# Side-chain requirements of a minibinder against a TlpA family reductase

The target is a TlpA family protein disulfide reductase from an Acidimicrobiia bacterium, possibly represented here by one domain. Its site comprises a C-terminal helix, adjacent strands and an acidic loop, so that hydrophobic patches lie beside polar and charged groups.

Target sequence: MDRKTLKLIGSVVVSAMAVTACSETPAESLPTITTLTPTTTSGPASETSSTTTAPPIVIGEQIEISGNELPMFEPDNDQAIGLPAPRVEATSFDGTPVTIDHDGETYKMIVFLAHWCSHCQEEVPEVRDWLATYDLGDEIEIVSVSTGERSDRPNWPPKEWLTREQWPVPVIEDSLESDISMAYGLQAFPYWVFLDKDGSVLLRANGLSSEALTQIADQIKAFDESLETSS

Starting binder, an 86-residue design with three helices: DDDDDEDDFYAVIMMAFSRYFARKYGGDGEFQAVLQMLQRIAERYRRRDDYDDDDDDDDDDAAAAIFRAAFRTFNALVPAYFARRR

All structures and effects on binding are computational predictions, presumably reasonable but not measured. Each variant is compared with the parent sequence, the best design up to that point.

## The binder's termini and the target helix

The first variant is D2E/R47I/R86Y. Binder Asp2 has no steady contact, Arg47 grazes target Asp76, and the terminal Arg86 rests on target Ser230. The substitutions leave a binder predicted to be much weaker. No reliable pose emerges, and the loss of such peripheral contacts does little to explain why.

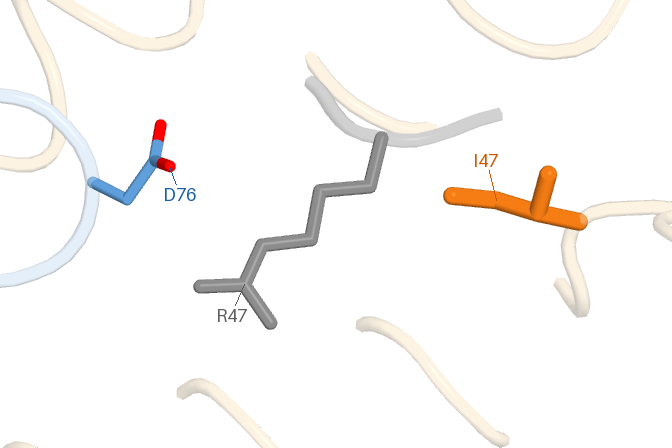
R47I near target Asp76, overlaid on the parent's pose, with the old side chain gray, the new one orange and target residues blue. In every panel, a dashed line is a polar contact in that particular model; the description keeps to bonds found in a majority of the models.

In D1F/I13T, binder Asp1 has no stable partner, whereas Ile13 in helix 1 lies against target Gln215, Ile216 and Gln219. Compared with the parent sequence, the pair is predicted to reduce affinity greatly. The binding mode becomes uncertain. A hydroxyl may suit this packing position poorly, although the added phenylalanine could also contribute.

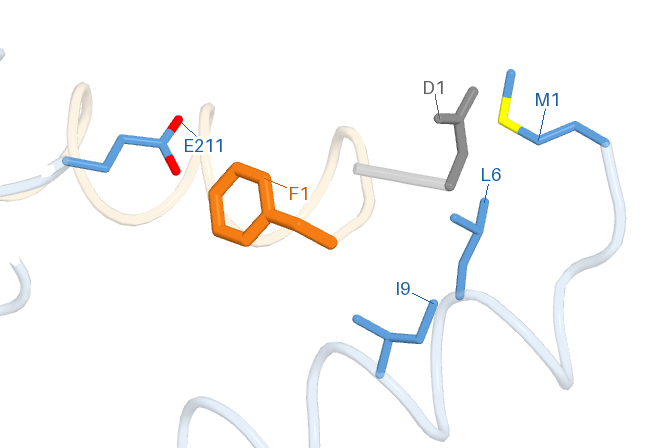
D1F overlaid on the parent's pose, with target Met1, Leu6, Ile9 and Glu211.

Y10F/F82L alters binder Tyr10, which touches target Gln215, and Phe82 in helix 3, which covers target Ser226, Leu227 and Ser230. Together they impair predicted binding. Phe10 retains its contact, but Leu82 reaches only Leu227, and in the shifted pose binder Tyr25 and Val78 leave target Phe223. The large ring may help seat this end of the binder.

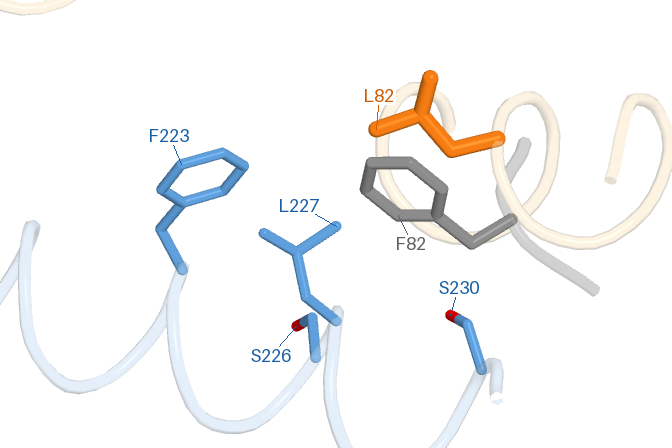
F82L with target Phe223, Ser226, Leu227 and Ser230.

Y10R/D52G/D56E revisits binder Tyr10, on target Gln215, along with two aspartates lacking steady contacts. If the binder takes on these substitutions, its engagement will likely be enhanced. Arg10 only brushes Gln215, Gly52 and Glu56 stay off the interface, and the pose shifts, costing binder Arg46 its hydrogen bond to the target Asp76 backbone. The contacts do not explain the gain, though less negative charge might suit an acidic target. This variant becomes the parent sequence.

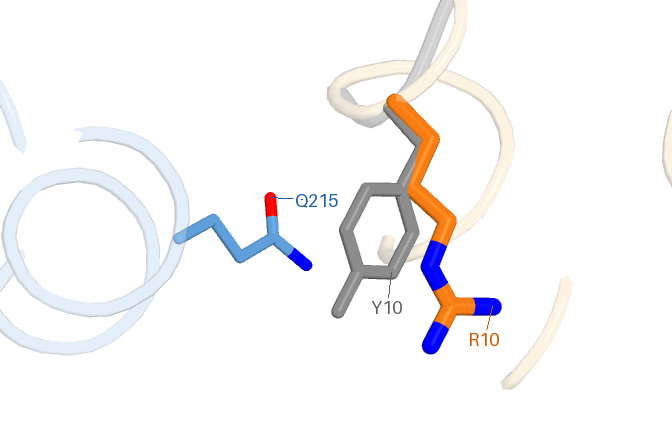
Y10R beside target Gln215.

## The central face and its borders

D1P/D4A/F17W changes two binder aspartates without steady partners and Phe17, which sits on target Leu202 and Gln219. In the computational screen, the combination is predicted to weaken binding. Trp17 adds a hydrogen bond to the Leu202 backbone and reaches target Ile220 and Phe223, but binder Ile13 loses target Gln219 and Ala16 loses target Leu203. The larger ring may gain its contacts by displacing its neighbours.

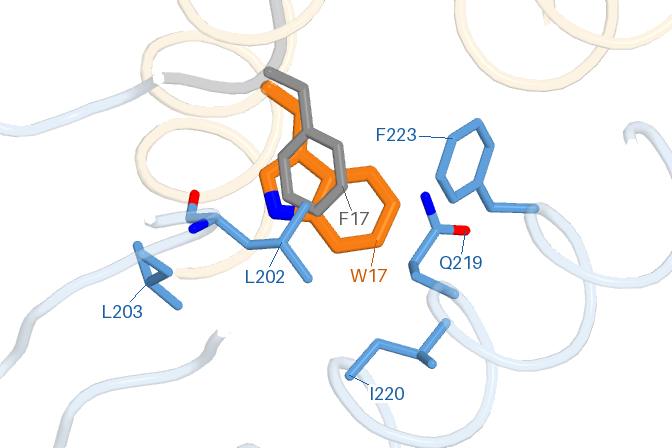
F17W among target Leu202, Leu203, Gln219, Ile220 and Phe223.

R23N/K24Y/V78I involves three interface residues. Binder Arg23 donates hydrogen bonds to the backbone of target Gln79 and Ile81, Lys24 pairs with target Asp196 and Asp198 and bonds to Ser200, and Val78 touches target Phe223. The result is a much weaker binder in the prediction. It has no dependable pose, plausibly because asparagine lacks arginine's reach and tyrosine cannot form salt bridges.

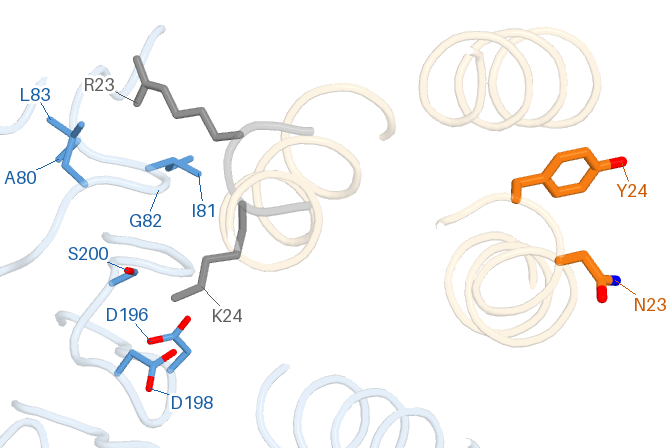
R23N/K24Y overlaid on the parent's pose, near target Ile81, Gly82, Asp196, Asp198 and Ser200.

In R48A/F71Y/F74Y, binder Arg48 has no lasting contact, while both helix 3 phenylalanines skim target Gln219. Relative to the parent sequence, the variant is predicted to reduce affinity. Tyr71 gains a hydrogen bond to Gln219, Tyr74 remains marginal, and the pose moves. The new bond may not repay the desolvation of a hydroxyl, but the cause is unresolved.

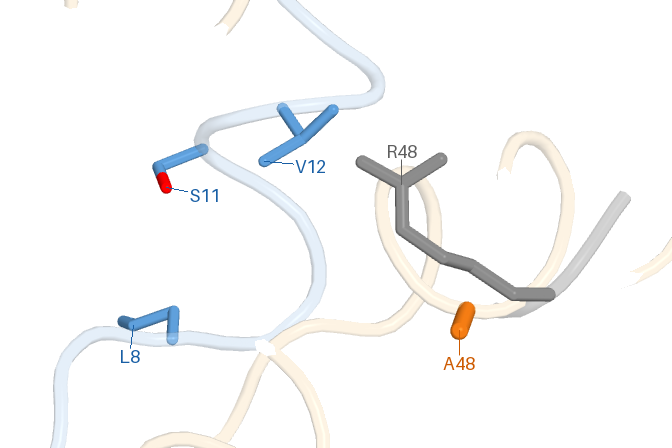
R48A near target Leu8, Ser11 and Val12.

A42F/R47Y replaces two helix 2 residues, neither steadily touching the target in the current parent. The pair merits attention because it improves predicted binding. Tyr47 meets target Val13, while Phe42 makes no steady contact. As the pose adjusts, binder Met14 gains target Gln219 and Phe17 gains target Ile220, although Phe9 leaves target Gln215. Broader hydrophobic packing probably helps, but neither substitution can be credited alone. Both are carried into the new parent sequence.

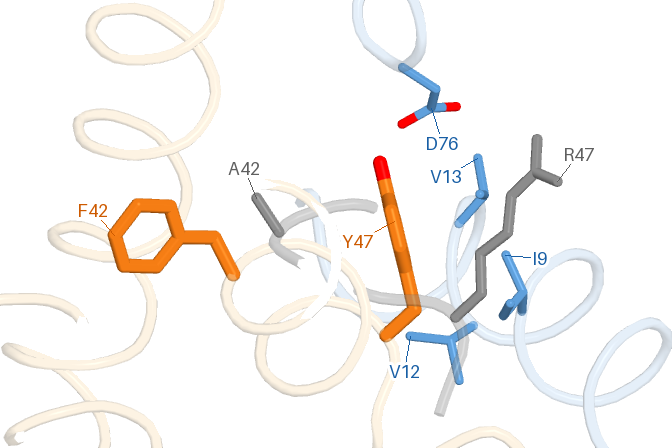
R47Y/A42F with target Ile9, Val12, Val13 and Asp76.

## Helix 1 and the surfaces around it

D1N/A16S changes the binder's unengaged first residue and Ala16, which touches target Leu203. With these substitutions, engagement will likely be preserved. In a shifted pose, Ser16 keeps that contact and hydrogen-bonds to the target Leu202 backbone. The hydroxyl seems small enough to fit but brings no clear advantage, and the parent is retained.

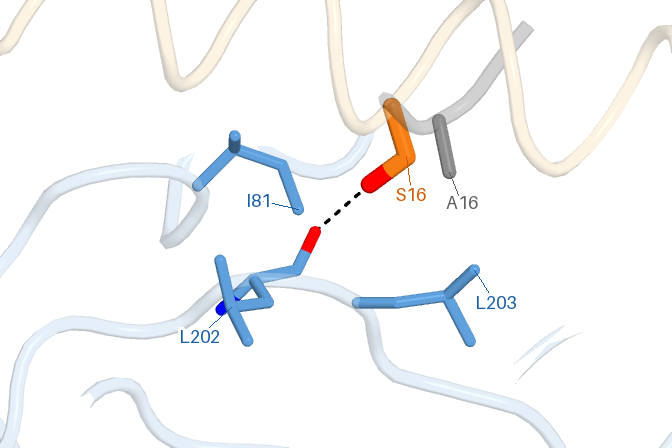
A16S beside target Ile81, Leu202 and Leu203.

F9M/M15R/Y20F comes next. Binder Phe9 spans target Leu208, Ala212 and Ile216, Met15 has no steady partner, and Tyr20 hydrogen-bonds to target Asp196 while lying on Leu202 and Phe223. The screen predicts that binding weakens sharply. Met9 keeps only Ala212, Arg15 finds no partner, and Phe20 packs widely but cannot make the hydrogen bond. The pose shifts, separating binder Lys24 from target Ser200 and Phe82 from target Phe223 and Ser226. Two anchors are probably compromised at once.

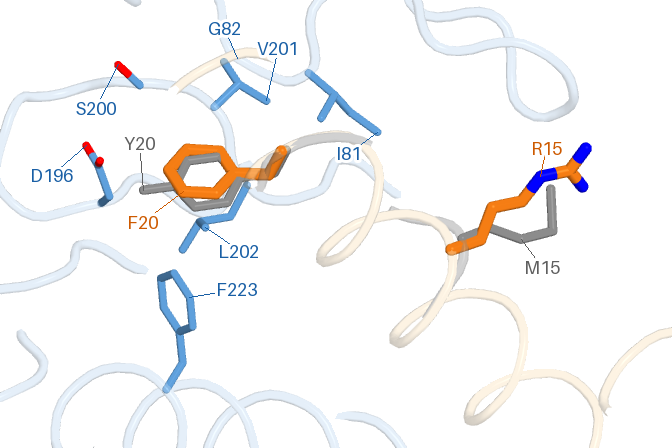
Y20F/M15R with target Ile81, Asp196, Ser200, Leu202 and Phe223.

In E6R/R19F, binder Glu6 makes a backbone hydrogen bond to target Gln215, and Arg19 bonds to the target Asp78 backbone and touches Ile81. The pair leaves a far weaker predicted binder. It adopts a different pose, with Arg6 against target Glu211 and Phe19 disengaged. Phenylalanine cannot donate a side-chain hydrogen bond, which may release the acidic loop.

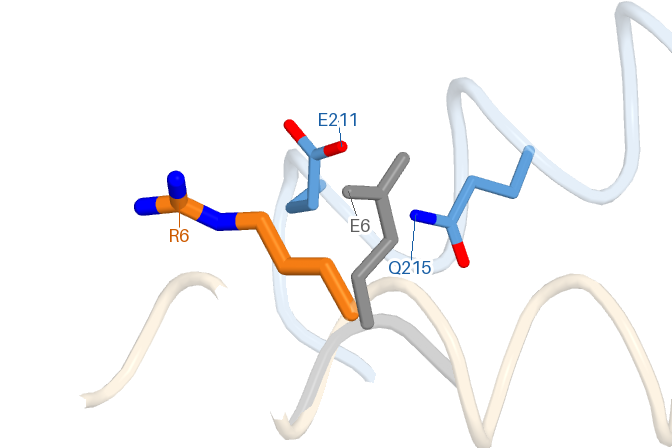
E6R with target Glu211 and Gln215.

I13V/D53E shortens binder Ile13, still on target Gln215, Ile216 and Gln219, and lengthens the unengaged Asp53. Compared with the parent sequence, it is predicted to preserve affinity. Val13 keeps only Gln219, but a shift brings binder Phe9 and the Arg10 backbone to Gln215, perhaps in compensation. Since valine and threonine are similar in size, polarity may have mattered in the earlier I13T variant. The parent is unchanged.

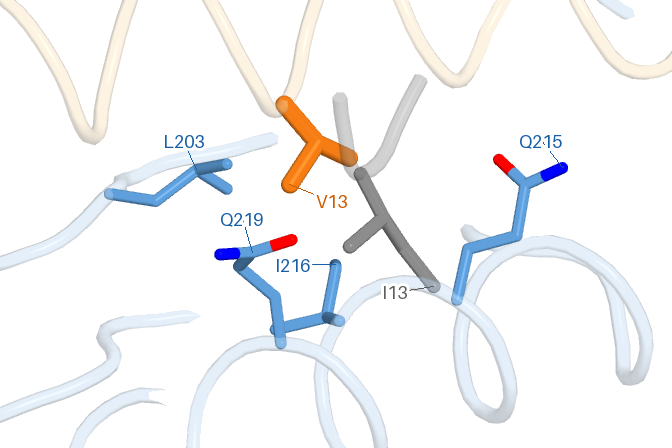
I13V with target Leu203, Gln215, Ile216 and Gln219.

M15R/R46K alters binder Met15, which lacks a steady contact, and Arg46, now resting on target Met17. These substitutions severely impair predicted binding. No convincing pose is found. Both variants containing M15R fare badly, so a charge there may disturb the binder's own packing, but it is never tested alone.

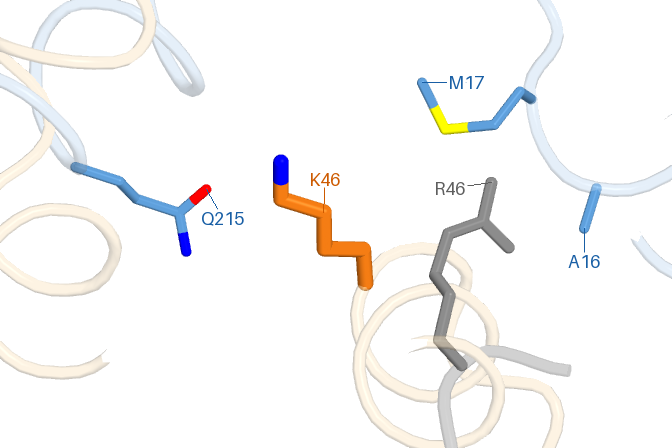
R46K overlaid on the parent's pose, near target Ala16, Met17 and Gln215.

In V12I/D49A/F74Y, binder Val12 touches target Met17, while Asp49 and Phe74 merely graze target Leu8 and Gln219, respectively. If the binder adopts all three, its engagement will likely be about the same. Ile12 keeps Met17, Ala49 makes no steady contact, Tyr74 stays marginal, and binder Phe17 loses target Leu202. Conservative or peripheral changes appear tolerable here, and the parent stands.

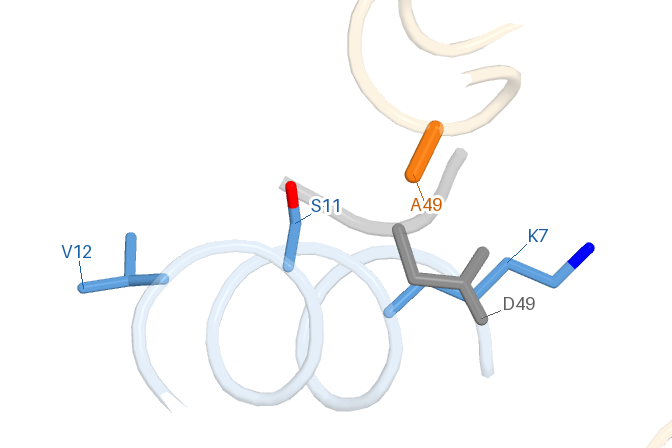
D49A near target Lys7, Ser11 and Val12.

F9Y/V12S/F17L changes three hydrophobic binder residues: Phe9 on target Leu208, Ala212 and Ile216, Val12 on target Met17, and Phe17 on target Leu202, Gln219 and Ile220. The screen predicts greatly weakened binding. In the shifted pose, Tyr9 holds only Ala212, Leu17 only Gln219, and Ser12 nothing steadily. Binder Ile13 and Ala16 also lose target Gln219 and Leu203, respectively. Smaller or more polar side chains apparently cover this surface poorly.

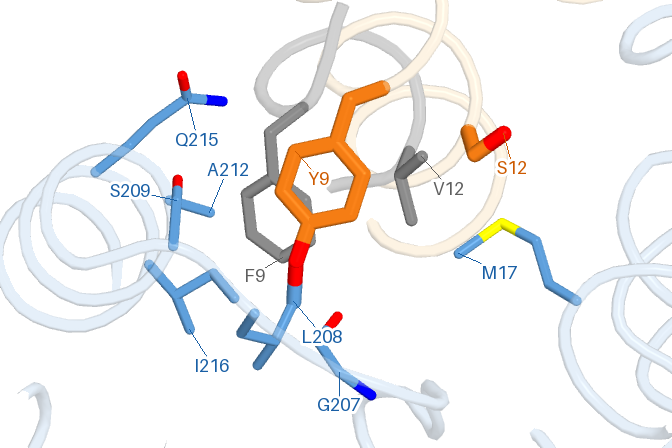
F9Y/V12S with target Met17, Leu208, Ala212, Gln215 and Ile216.

F9Y/Y20L pairs the same change at binder Phe9 with replacement of Tyr20, the partner of target Asp196, Leu202 and Phe223. It leaves a binder expected to be much weaker. Its placement is unresolved. Leucine offers neither ring nor hydroxyl, while tyrosine at position 9 may force a polar group onto a hydrophobic patch.

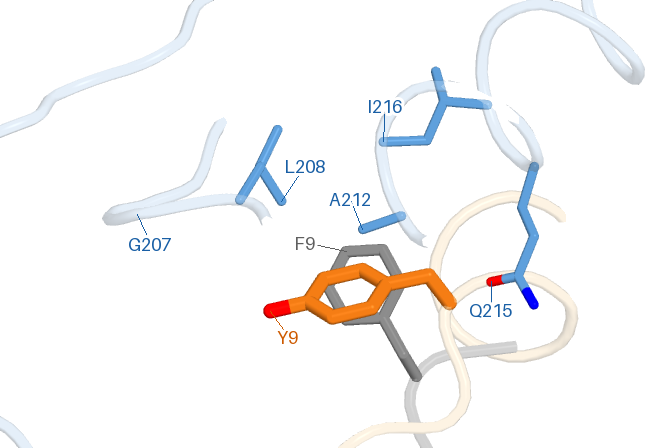
F9Y with target Gly207, Leu208, Ala212, Gln215 and Ile216.

## The assembled interface

The best design carries Y10R/A42F/R47Y/D52G/D56E. It is predicted to bind far better than the starting design, with a confidently modelled interface.

Final binder: DDDDDEDDFRAVIMMAFSRYFARKYGGDGEFQAVLQMLQRIFERYRYRDDYGDDDEDDDDDAAAAIFRAAFRTFNALVPAYFARRR

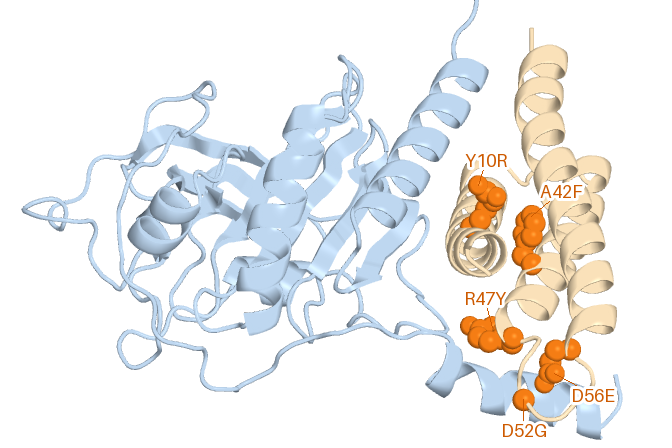
The final complex, with the target pale blue, the binder pale orange and side chains that differ from the start as orange spheres.

Because substitutions were always combined, preferences at single positions remain inferences. The predictions favor a hydrophobic face on binder helix 1: phenylalanine at 9 and 17, valine or isoleucine at 12 and 13, and a small residue at 16. Beside it, they favor Tyr20 to bond with target Asp196, Lys24 to pair with target Asp196 and Asp198, and Arg19 and Arg23 to reach the backbone of the acidic loop. Binder Phe82 covers target Phe223, Ser226 and Leu227, while Tyr47, introduced together with Phe42, extends the interface to target Val13.

The predictions disfavor added polarity at binder positions 9, 12 and 13, resizing Phe17, shrinking Phe82, removing the hydrogen-bond donors at 19, 20, 23 and 24, and possibly placing a charge at 15. An extra hydrogen bond does not by itself raise predicted affinity, particularly when neighbouring packing is lost.